Scientist: The target is chromosomal replication initiator DnaA C-terminal domain-containing protein.

Target sequence: MCKSEIFAEILNLVGKETEVSTELILSSSKVTEVVDARSIVVFFLTEYGLYPEQIAALLHKTSASIRYLISTFESRKNTNKMIAIYLQNIRKSLENE

Starting nanobody, numbered sequentially: QVQLVESGGGLVQPGGSLRLSCAASGFSFFLRNMNWVRQPPGKGLEWVSGISATGDTIVYADSVEGRFTIIRDNDKKMVYLQMTSLKTEDTAVYYCAKDKRVGSPRRGGGYAHEGQGTQVTVSS

Modelled complex:
């Protein structure tokens, strides 16, 4: 499925850029840096047009937890200014594929 | 390297139909939004339609909405433009173009075409 391939590429790029392992991103970890990375994965999946239910299935999370990550993303960016830099670099990588 | 090969053009009467094809290679097709653009005789490029990487979001120029349908096949790395109710003003060389941006397609997406295009001529 095209969506699973998009997910795999986003997961790989986020893991590389943030230096958070893909295993940790997919885990239940609530460590701030891990949740930042997970939120970035969710952000790009929404940019590709996936709904929270589809994202939840890919990440093995609940739709509610995905909606929470979406709704809090702006606040998270304000707390960790590196997130904007990560977004810029990941977007550039996706556009150069 | 990026390759986009358009085909399916031809001469058709007003009200007729054509289906254009675009074969893509040399890039991660599944990651990219795709567009059709056209160049009428003696004019610049005009954006026609865009389709998201997933195929779930589609946008059209006002002048073609309701008459043209964009389709993609990610397994075959193909984009199509099904044209119906063709008008003389649809006469142009049609190109498919890889969108520079990722994310949702928008009107006036990228114009970065690589192929020779395919001529569509709508005339009595």
């Amino acid at each position: 499925m095209c969506k699973s391939e998009i997910f795999a590429e986003i997961l790989n790029l986020v893991g590389k850029e943030t230096e958070v392992s893909t295993e940790l991103i997919l885990s239940s970890s609530k460590v701030t840096e891990v949740v930042d990375a997970r939120s970035i994965v969710v952000f790009f999946l929404t940019e590709y047009g996936l709904y929270p239910e589809q994202i939840a299935a890919l990440l093995h999370k609940t739709s509610a937890s995905i909606r929470y990550l979406i709704s809090t993303f702006e606040s998270r960016k304000n707390t960790n200014k590196m997130i904007a830099i990560y977004l810029q670099n990941i977007r550039k990588s996706l556009e150069n594929e | 390297q990026v390759q986009l090969v358009e085909s399916g053009g031809g001469l058709v009467q007003p009200g007729g139909s054509l289906r254009l094809s675009c074969a893509a290679s040399g890039f991660s097709f599944f990651l990219r939004n795709m567009n059709w653009v056209r160049q009428p005789p003696g004019k610049g490029l005009e954006w026609v339609s865009g389709i998201s990487a997933t195929g779930d979001t589609i946008v059209y120029a006002d002048s073609v909405e309701g008459r043209f349908t964009i389709i993609r096949d990610n397994d075959k790395k193909m984009v199509y433009l099904q044209m119906t109710s063709l008008k003389t003003e649809d006469t142009a060389v049609y190109y498919c173009a890889k969108d520079k941006r990722v994310g949702s397609p928008r009107r006036g997406g990228g114009y970065a075409h690589e192929g020779q295009g395919t001529q569509v001529t709508v005339s009595s």

Every structure and binding effect here is a computer prediction, not a measurement.

What do p.Asp56Tyr and p.Lys100Asp do to the nanobody?

Colleague: Asp56 in CDR2 forms a salt bridge with target Lys3, and Lys100 in CDR3 grazes target Glu95. The pair is expected to hurt badly, and no reliable pose emerges. Losing a charge pair and placing an acid near a glutamate could both contribute.

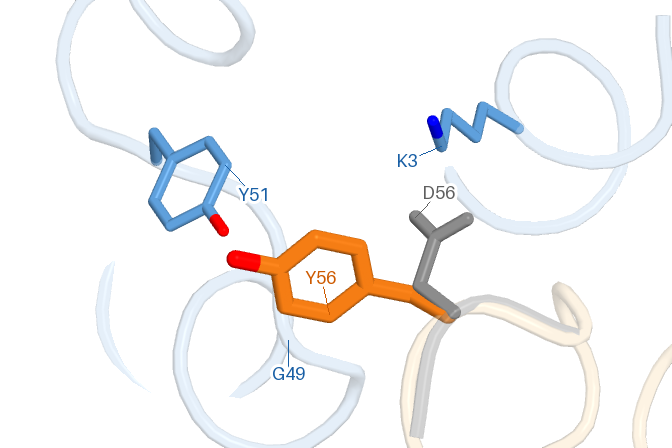
The p.Asp56Tyr variant is laid onto the earlier pose, with the old side chain gray, the new one orange, and target Lys3, Gly49 and Tyr51 blue. Throughout, dashed lines are the polar contacts of just the one model drawn; a bond that most other predictions lack is treated as absent in the text.

Scientist: What about p.Arg32Gln with p.Val102Ile?

Colleague: Arg32 in CDR1 rests against target Glu95 and hydrogen-bonds to its backbone. Val102 in CDR3 lies against target Leu94 and Glu95. These replacements are expected to hurt greatly. The nanobody's placement becomes uncertain, so contacts cannot show which is responsible.

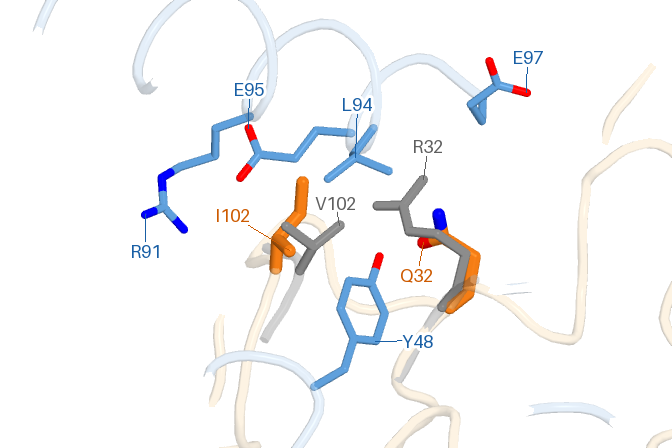
Replacements p.Arg32Gln and p.Val102Ile are overlaid on the earlier pose near target Leu94, Glu95 and Glu97.

Scientist: And p.Phe30Val with p.Gly103Phe?

Colleague: Phe30 in CDR1 covers Glu5 and Ile6 on a target helix, while Gly103 in CDR3 brushes target Glu47 and Tyr48. This step is expected to hurt severely, leaving no dependable pose. Valine may cover too little of the helix, or phenylalanine may restrict CDR3.

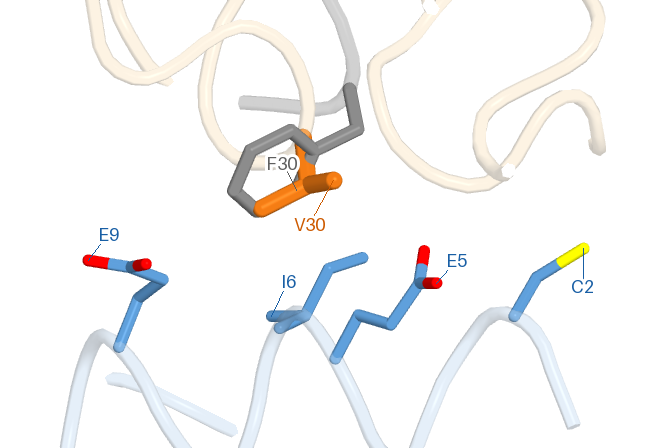
Replacement p.Phe30Val appears beside target Glu5, Ile6 and Glu9.

Scientist: How do p.Arg101Lys and p.Ser104Arg fare?

Colleague: Both are in CDR3, where Arg101 skims target Glu95 and Ser104 shares a backbone-to-backbone hydrogen bond with target Glu47. The pair is expected to help, and this becomes the template, the design that subsequent replacements build on. Both contacts persist, and binder Val102 gains a backbone hydrogen bond to target Glu95. Extra positive charge may suit this acidic area, though neither replacement is isolated.

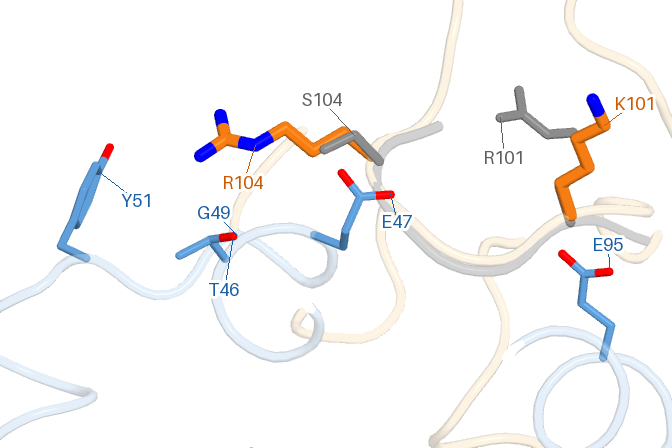
Replacements p.Arg101Lys and p.Ser104Arg are shown with target Glu47, Tyr51 and Glu95.

Scientist: On that template, what happens with p.Phe30Thr and p.Val102Met?

Colleague: Phe30 meets target Glu5 and Ile6, and Val102 now nestles among target Tyr48, Leu94 and Glu95. Replacing both is expected to hurt badly, with no trustworthy placement. Threonine offers less nonpolar surface, and flexible methionine may fit poorly where a branched side chain sits.

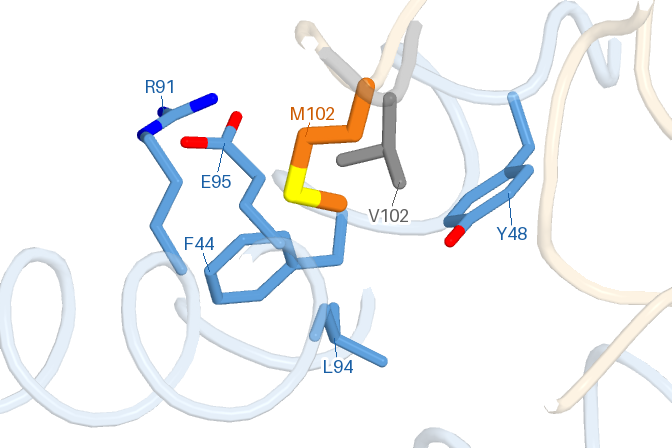
Target Phe44, Tyr48, Leu94 and Glu95 are drawn around p.Val102Met.

Scientist: What of p.Ser28Gln with p.Phe30Met?

Colleague: Ser28 in CDR1 touches the target's terminal Glu97 and hydrogen-bonds with its backbone, while Phe30 covers target Glu5 and Ile6. This is expected to hurt. Gln28 only grazes target Glu9, and Met30 hardly reaches the ring's former partners. Packing also disappears between binder Leu31 and target Leu94, and between binder Val102 and target Tyr48, suggesting a generally looser fit.

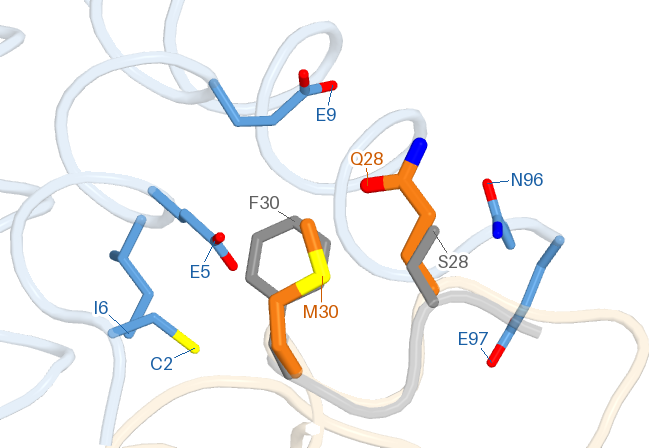
Replacements p.Ser28Gln and p.Phe30Met appear with target Glu5, Ile6, Glu9 and Glu97.

Scientist: And p.Gly103Phe with p.Gly110Asp?

Colleague: Gly103 lightly touches target Glu47, and framework Gly110 has no lasting target contact. Together the replacements are expected to hurt greatly. Phe103 lies against target Phe44, Glu47, Tyr48 and Arg91, but binder Arg104 loses its backbone bond to target Glu47. The added packing may come at the cost of a loop shape that glycine allows.

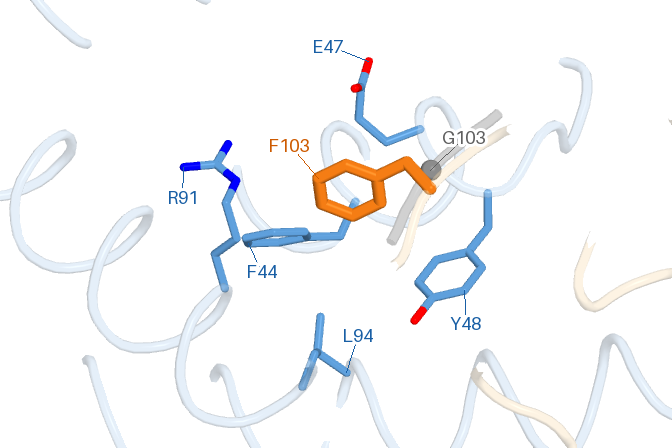
Replacement p.Gly103Phe is drawn among target Phe44, Glu47, Tyr48 and Arg91.

Scientist: What about p.Ser28Arg with p.Lys101Arg?

Colleague: Ser28 bonds to the backbone of target Glu97, and Lys101 skims target Glu95. This step is expected to help greatly and becomes the template. Arg28 trades the old contacts for a salt bridge with target Glu9 and hydrogen bonds to the backbones of target Ser93 and Asn96. Linking both ends of the target sequence plausibly matters. The restored Arg101 still makes only faint contact, but its contribution cannot be separated.

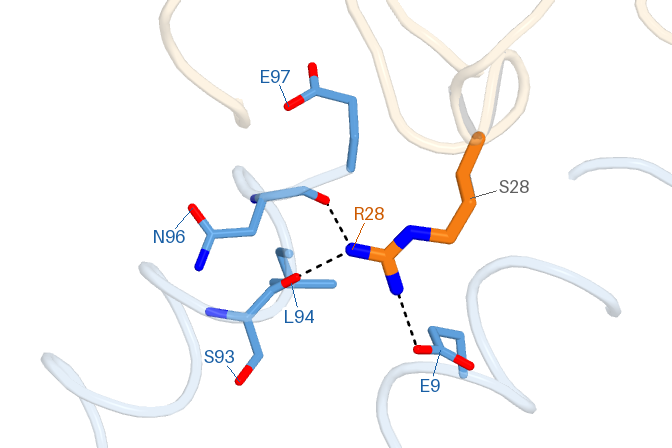
Replacement p.Ser28Arg is shown with target Glu9, Ser93, Asn96 and Glu97.

Scientist: How do p.Phe30Met and p.Lys98Trp compare?

Colleague: Phe30 sits on target Glu5 and Ile6, and Lys98 in CDR3 forms a salt bridge with target Glu97. The combination is expected to hurt severely. Met30 makes only glancing contact, and Trp98 touches target Glu97 without pairing charges. Binder Arg28 and Arg32 gain hydrogen bonds, but those from binder Leu31 to target Tyr48 and binder Arg32 to target Glu95 vanish. The gains apparently cannot offset the losses.

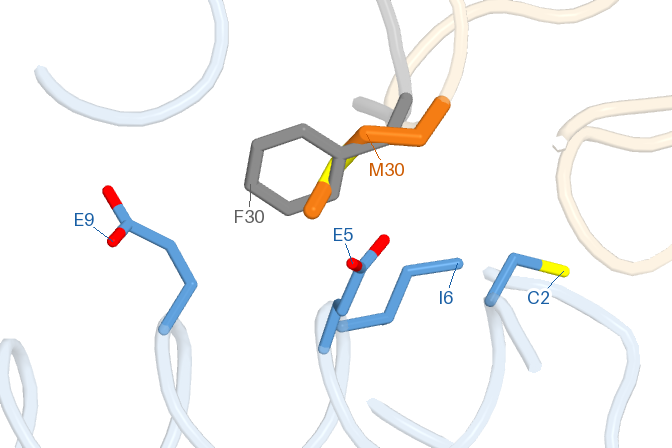
Target Glu5, Ile6 and Glu9 appear beside p.Phe30Met.

Scientist: What follows from p.Arg32Glu and p.Ala53Asp?

Colleague: Arg32 holds target Glu95 and, in this template, forms a salt bridge with target Glu97. Ala53 in CDR2 rests on target Tyr48. These replacements are expected to hurt badly, and no convincing pose remains. Glu32 probably repels the target's acids, while Asp53 may bury a charge against an aromatic ring.

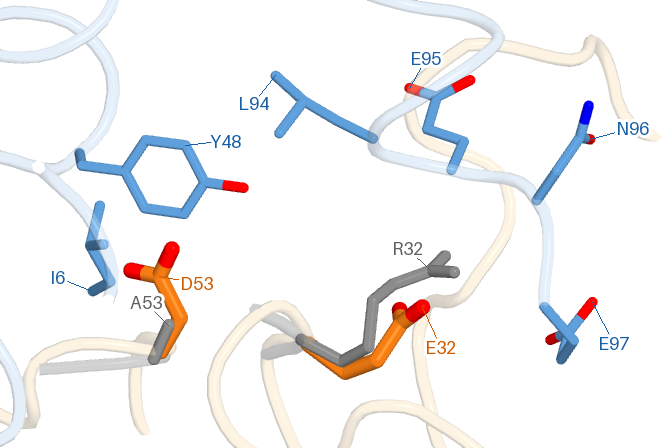
Replacements p.Arg32Glu and p.Ala53Asp are laid onto the earlier pose near target Tyr48, Glu95 and Glu97.

Scientist: And p.Gly110Asp with p.Ala112Asp?

Colleague: Neither framework residue touches the target consistently. The pair is expected to make little difference, so the template stays. The aspartates also lack steady contacts, which may explain the tolerance. This points to Phe103 as the likelier problem in its earlier pairing with Asp110.

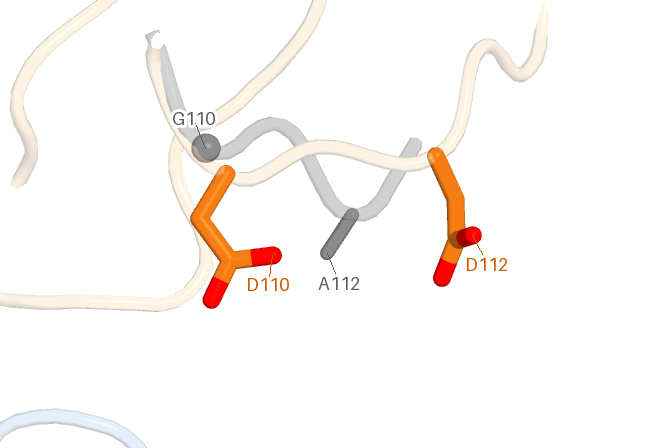
Replacements p.Gly110Asp and p.Ala112Asp are shown with no target residue close enough to draw.

Scientist: What do p.Gly103Val and p.Arg104Ala do?

Colleague: Gly103 brushes target Glu47, and Arg104 bonds to it backbone to backbone. This step is expected to hurt greatly. Ala104 keeps that bond and Val103 grazes target Glu47 and Arg91, so contacts do not explain the result. The loop may need glycine's flexibility.

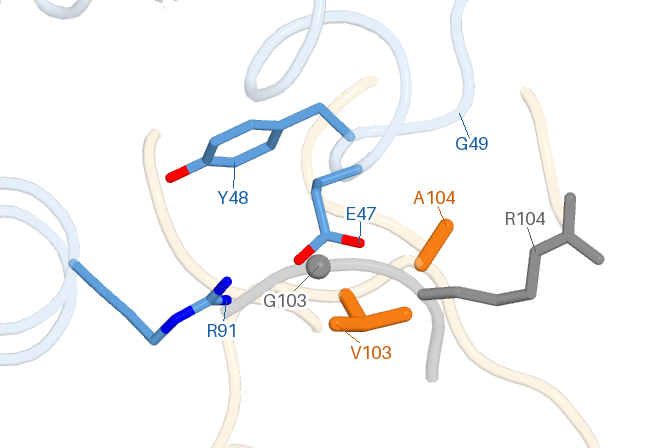
Replacements p.Gly103Val and p.Arg104Ala appear near target Glu47, Tyr48 and Arg91.

Scientist: How about p.Val102Asn with p.Arg104Lys?

Colleague: Val102 fits against target Tyr48, Leu94 and Glu95, while Arg104 has its backbone bond to target Glu47. The pair is expected to hurt severely, and the pose becomes unreliable. Lysine preserves the charge, so polar asparagine in a largely nonpolar site is the likelier cause.

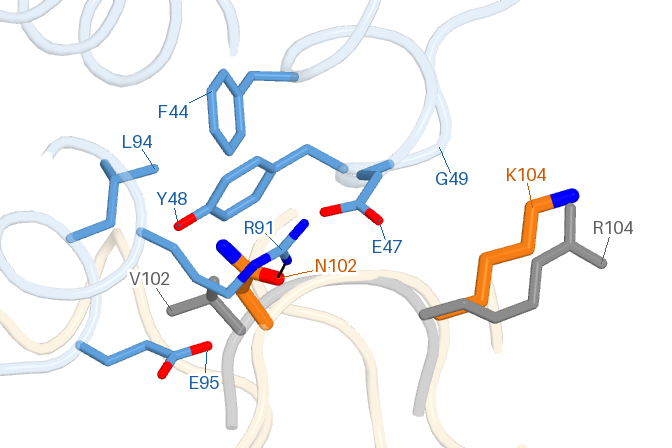
Target Glu47, Tyr48, Leu94 and Glu95 are drawn with p.Val102Asn and p.Arg104Lys.

Scientist: And p.Val102Ile with p.Gly110Asp?

Colleague: Val102 has those same three partners, and Gly110 has no steady one. This is expected to help, and both replacements enter the template. Ile102 keeps valine's contacts, including the backbone bond to target Glu95, and also reaches target Phe44. Asp110 remains without stable contact and looks neutral in its pairing with Asp112, so isoleucine's extra carbon probably fills the site better. That also casts suspicion on Gln32 in the earlier Ile102 variant.

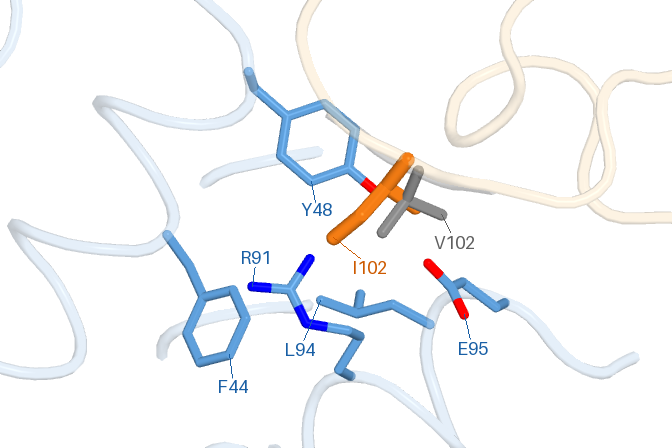
Replacement p.Val102Ile sits among target Phe44, Tyr48, Leu94 and Glu95.

Scientist: What happens with p.Asp56Trp and p.Lys100His?

Colleague: Asp56 pairs with target Lys3, and Lys100 skims target Glu95. Changing both is expected to hurt badly. Trp56 spreads over target Lys3, Gly49, Leu50 and Gln54, but the salt bridge goes, as does binder Thr54's packing against target Lys3. Broader contact may be a poor substitute for the charge pair, although His100 could share the blame.

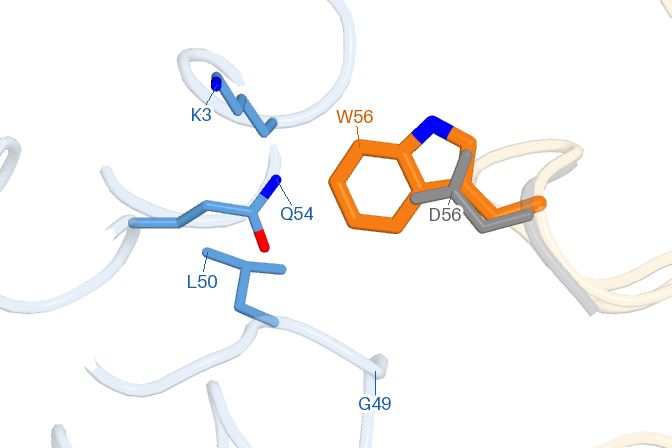
Replacement p.Asp56Trp appears with target Lys3, Gly49, Leu50 and Gln54.

Scientist: What about p.Arg28Lys with p.Lys98Tyr?

Colleague: Arg28 links target Glu9, Ser93 and Asn96, while Lys98 pairs with target Glu97. These replacements are expected to hurt. Lys28 forms salt bridges with target Glu9 and Glu97 but lacks arginine's bonds to the backbone, and Tyr98 finds no steady partner. Binder Arg32 gains hydrogen bonds, yet binder Phe27 and Ile102 lose packing against target Glu97 and Glu95, respectively. Positive charge alone may not be enough at position 28.

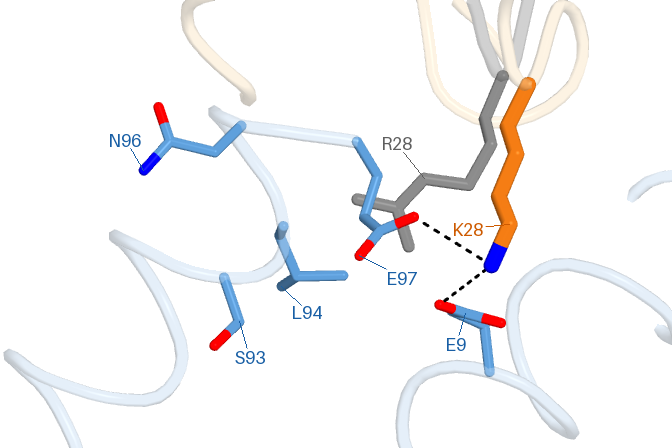
Target Glu9, Ser93, Asn96 and Glu97 are shown around p.Arg28Lys.

Scientist: And p.Arg104Pro with p.Ala112Asp?

Colleague: In this template Arg104 only grazes target Glu47, and Ala112 has no lasting contact. The step is expected to leave binding about the same, so the template stays. Pro104 keeps the light touch, Asp112 gains no steady partner, and binder Ile102 adds contact with target Arg91. Arginine's side chain seems dispensable here.

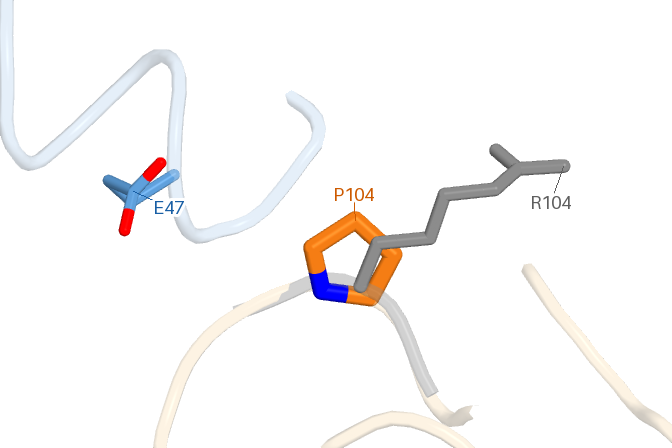
Replacement p.Arg104Pro is drawn beside target Glu47.

Scientist: Which design comes out best overall?

Colleague: It is the template carrying p.Ser28Arg, p.Val102Ile, p.Ser104Arg and p.Gly110Asp. It is predicted to bind far better than the start, with a confidently modelled interface.

Its sequence: QVQLVESGGGLVQPGGSLRLSCAASGFRFFLRNMNWVRQPPGKGLEWVSGISATGDTIVYADSVEGRFTIIRDNDKKMVYLQMTSLKTEDTAVYYCAKDKRIGRPRRGGDYAHEGQGTQVTVSS

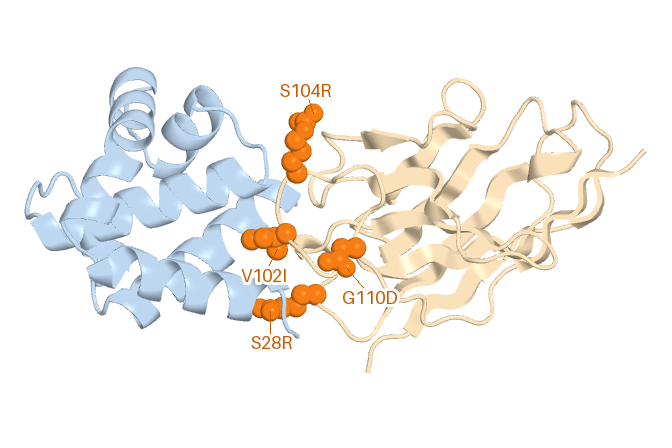
The whole complex shows the target in pale blue and the binder in pale orange, with side chains that differ from the start as orange spheres.

Scientist: So what does this target want from a binder?

Colleague: The predictions favor positive side chains facing its acids: Arg28 reaching target Glu9 and the backbones of target Ser93 and Asn96, Arg32 at target Glu95, and Lys98 at target Glu97. Binder Asp56 supplies the opposite charge for target Lys3.

They also favor well-fitted nonpolar groups: aromatic Phe30 over target Glu5 and Ile6, Leu31 against target Glu9 and Leu94, small Ala53 on target Tyr48, and branched Ile102 among target Phe44, Tyr48 and Leu94. Binder position 103 appears best left as glycine, while 104, 110 and 112 look more tolerant.

Because the replacements come in pairs, these individual preferences are inferences. The predictions argue against acids at binder positions 32 and 53, losing the ring at 30, a polar residue at 102, bulk at 103, and trading the salt bridges at 56 or 98 for aromatic side chains.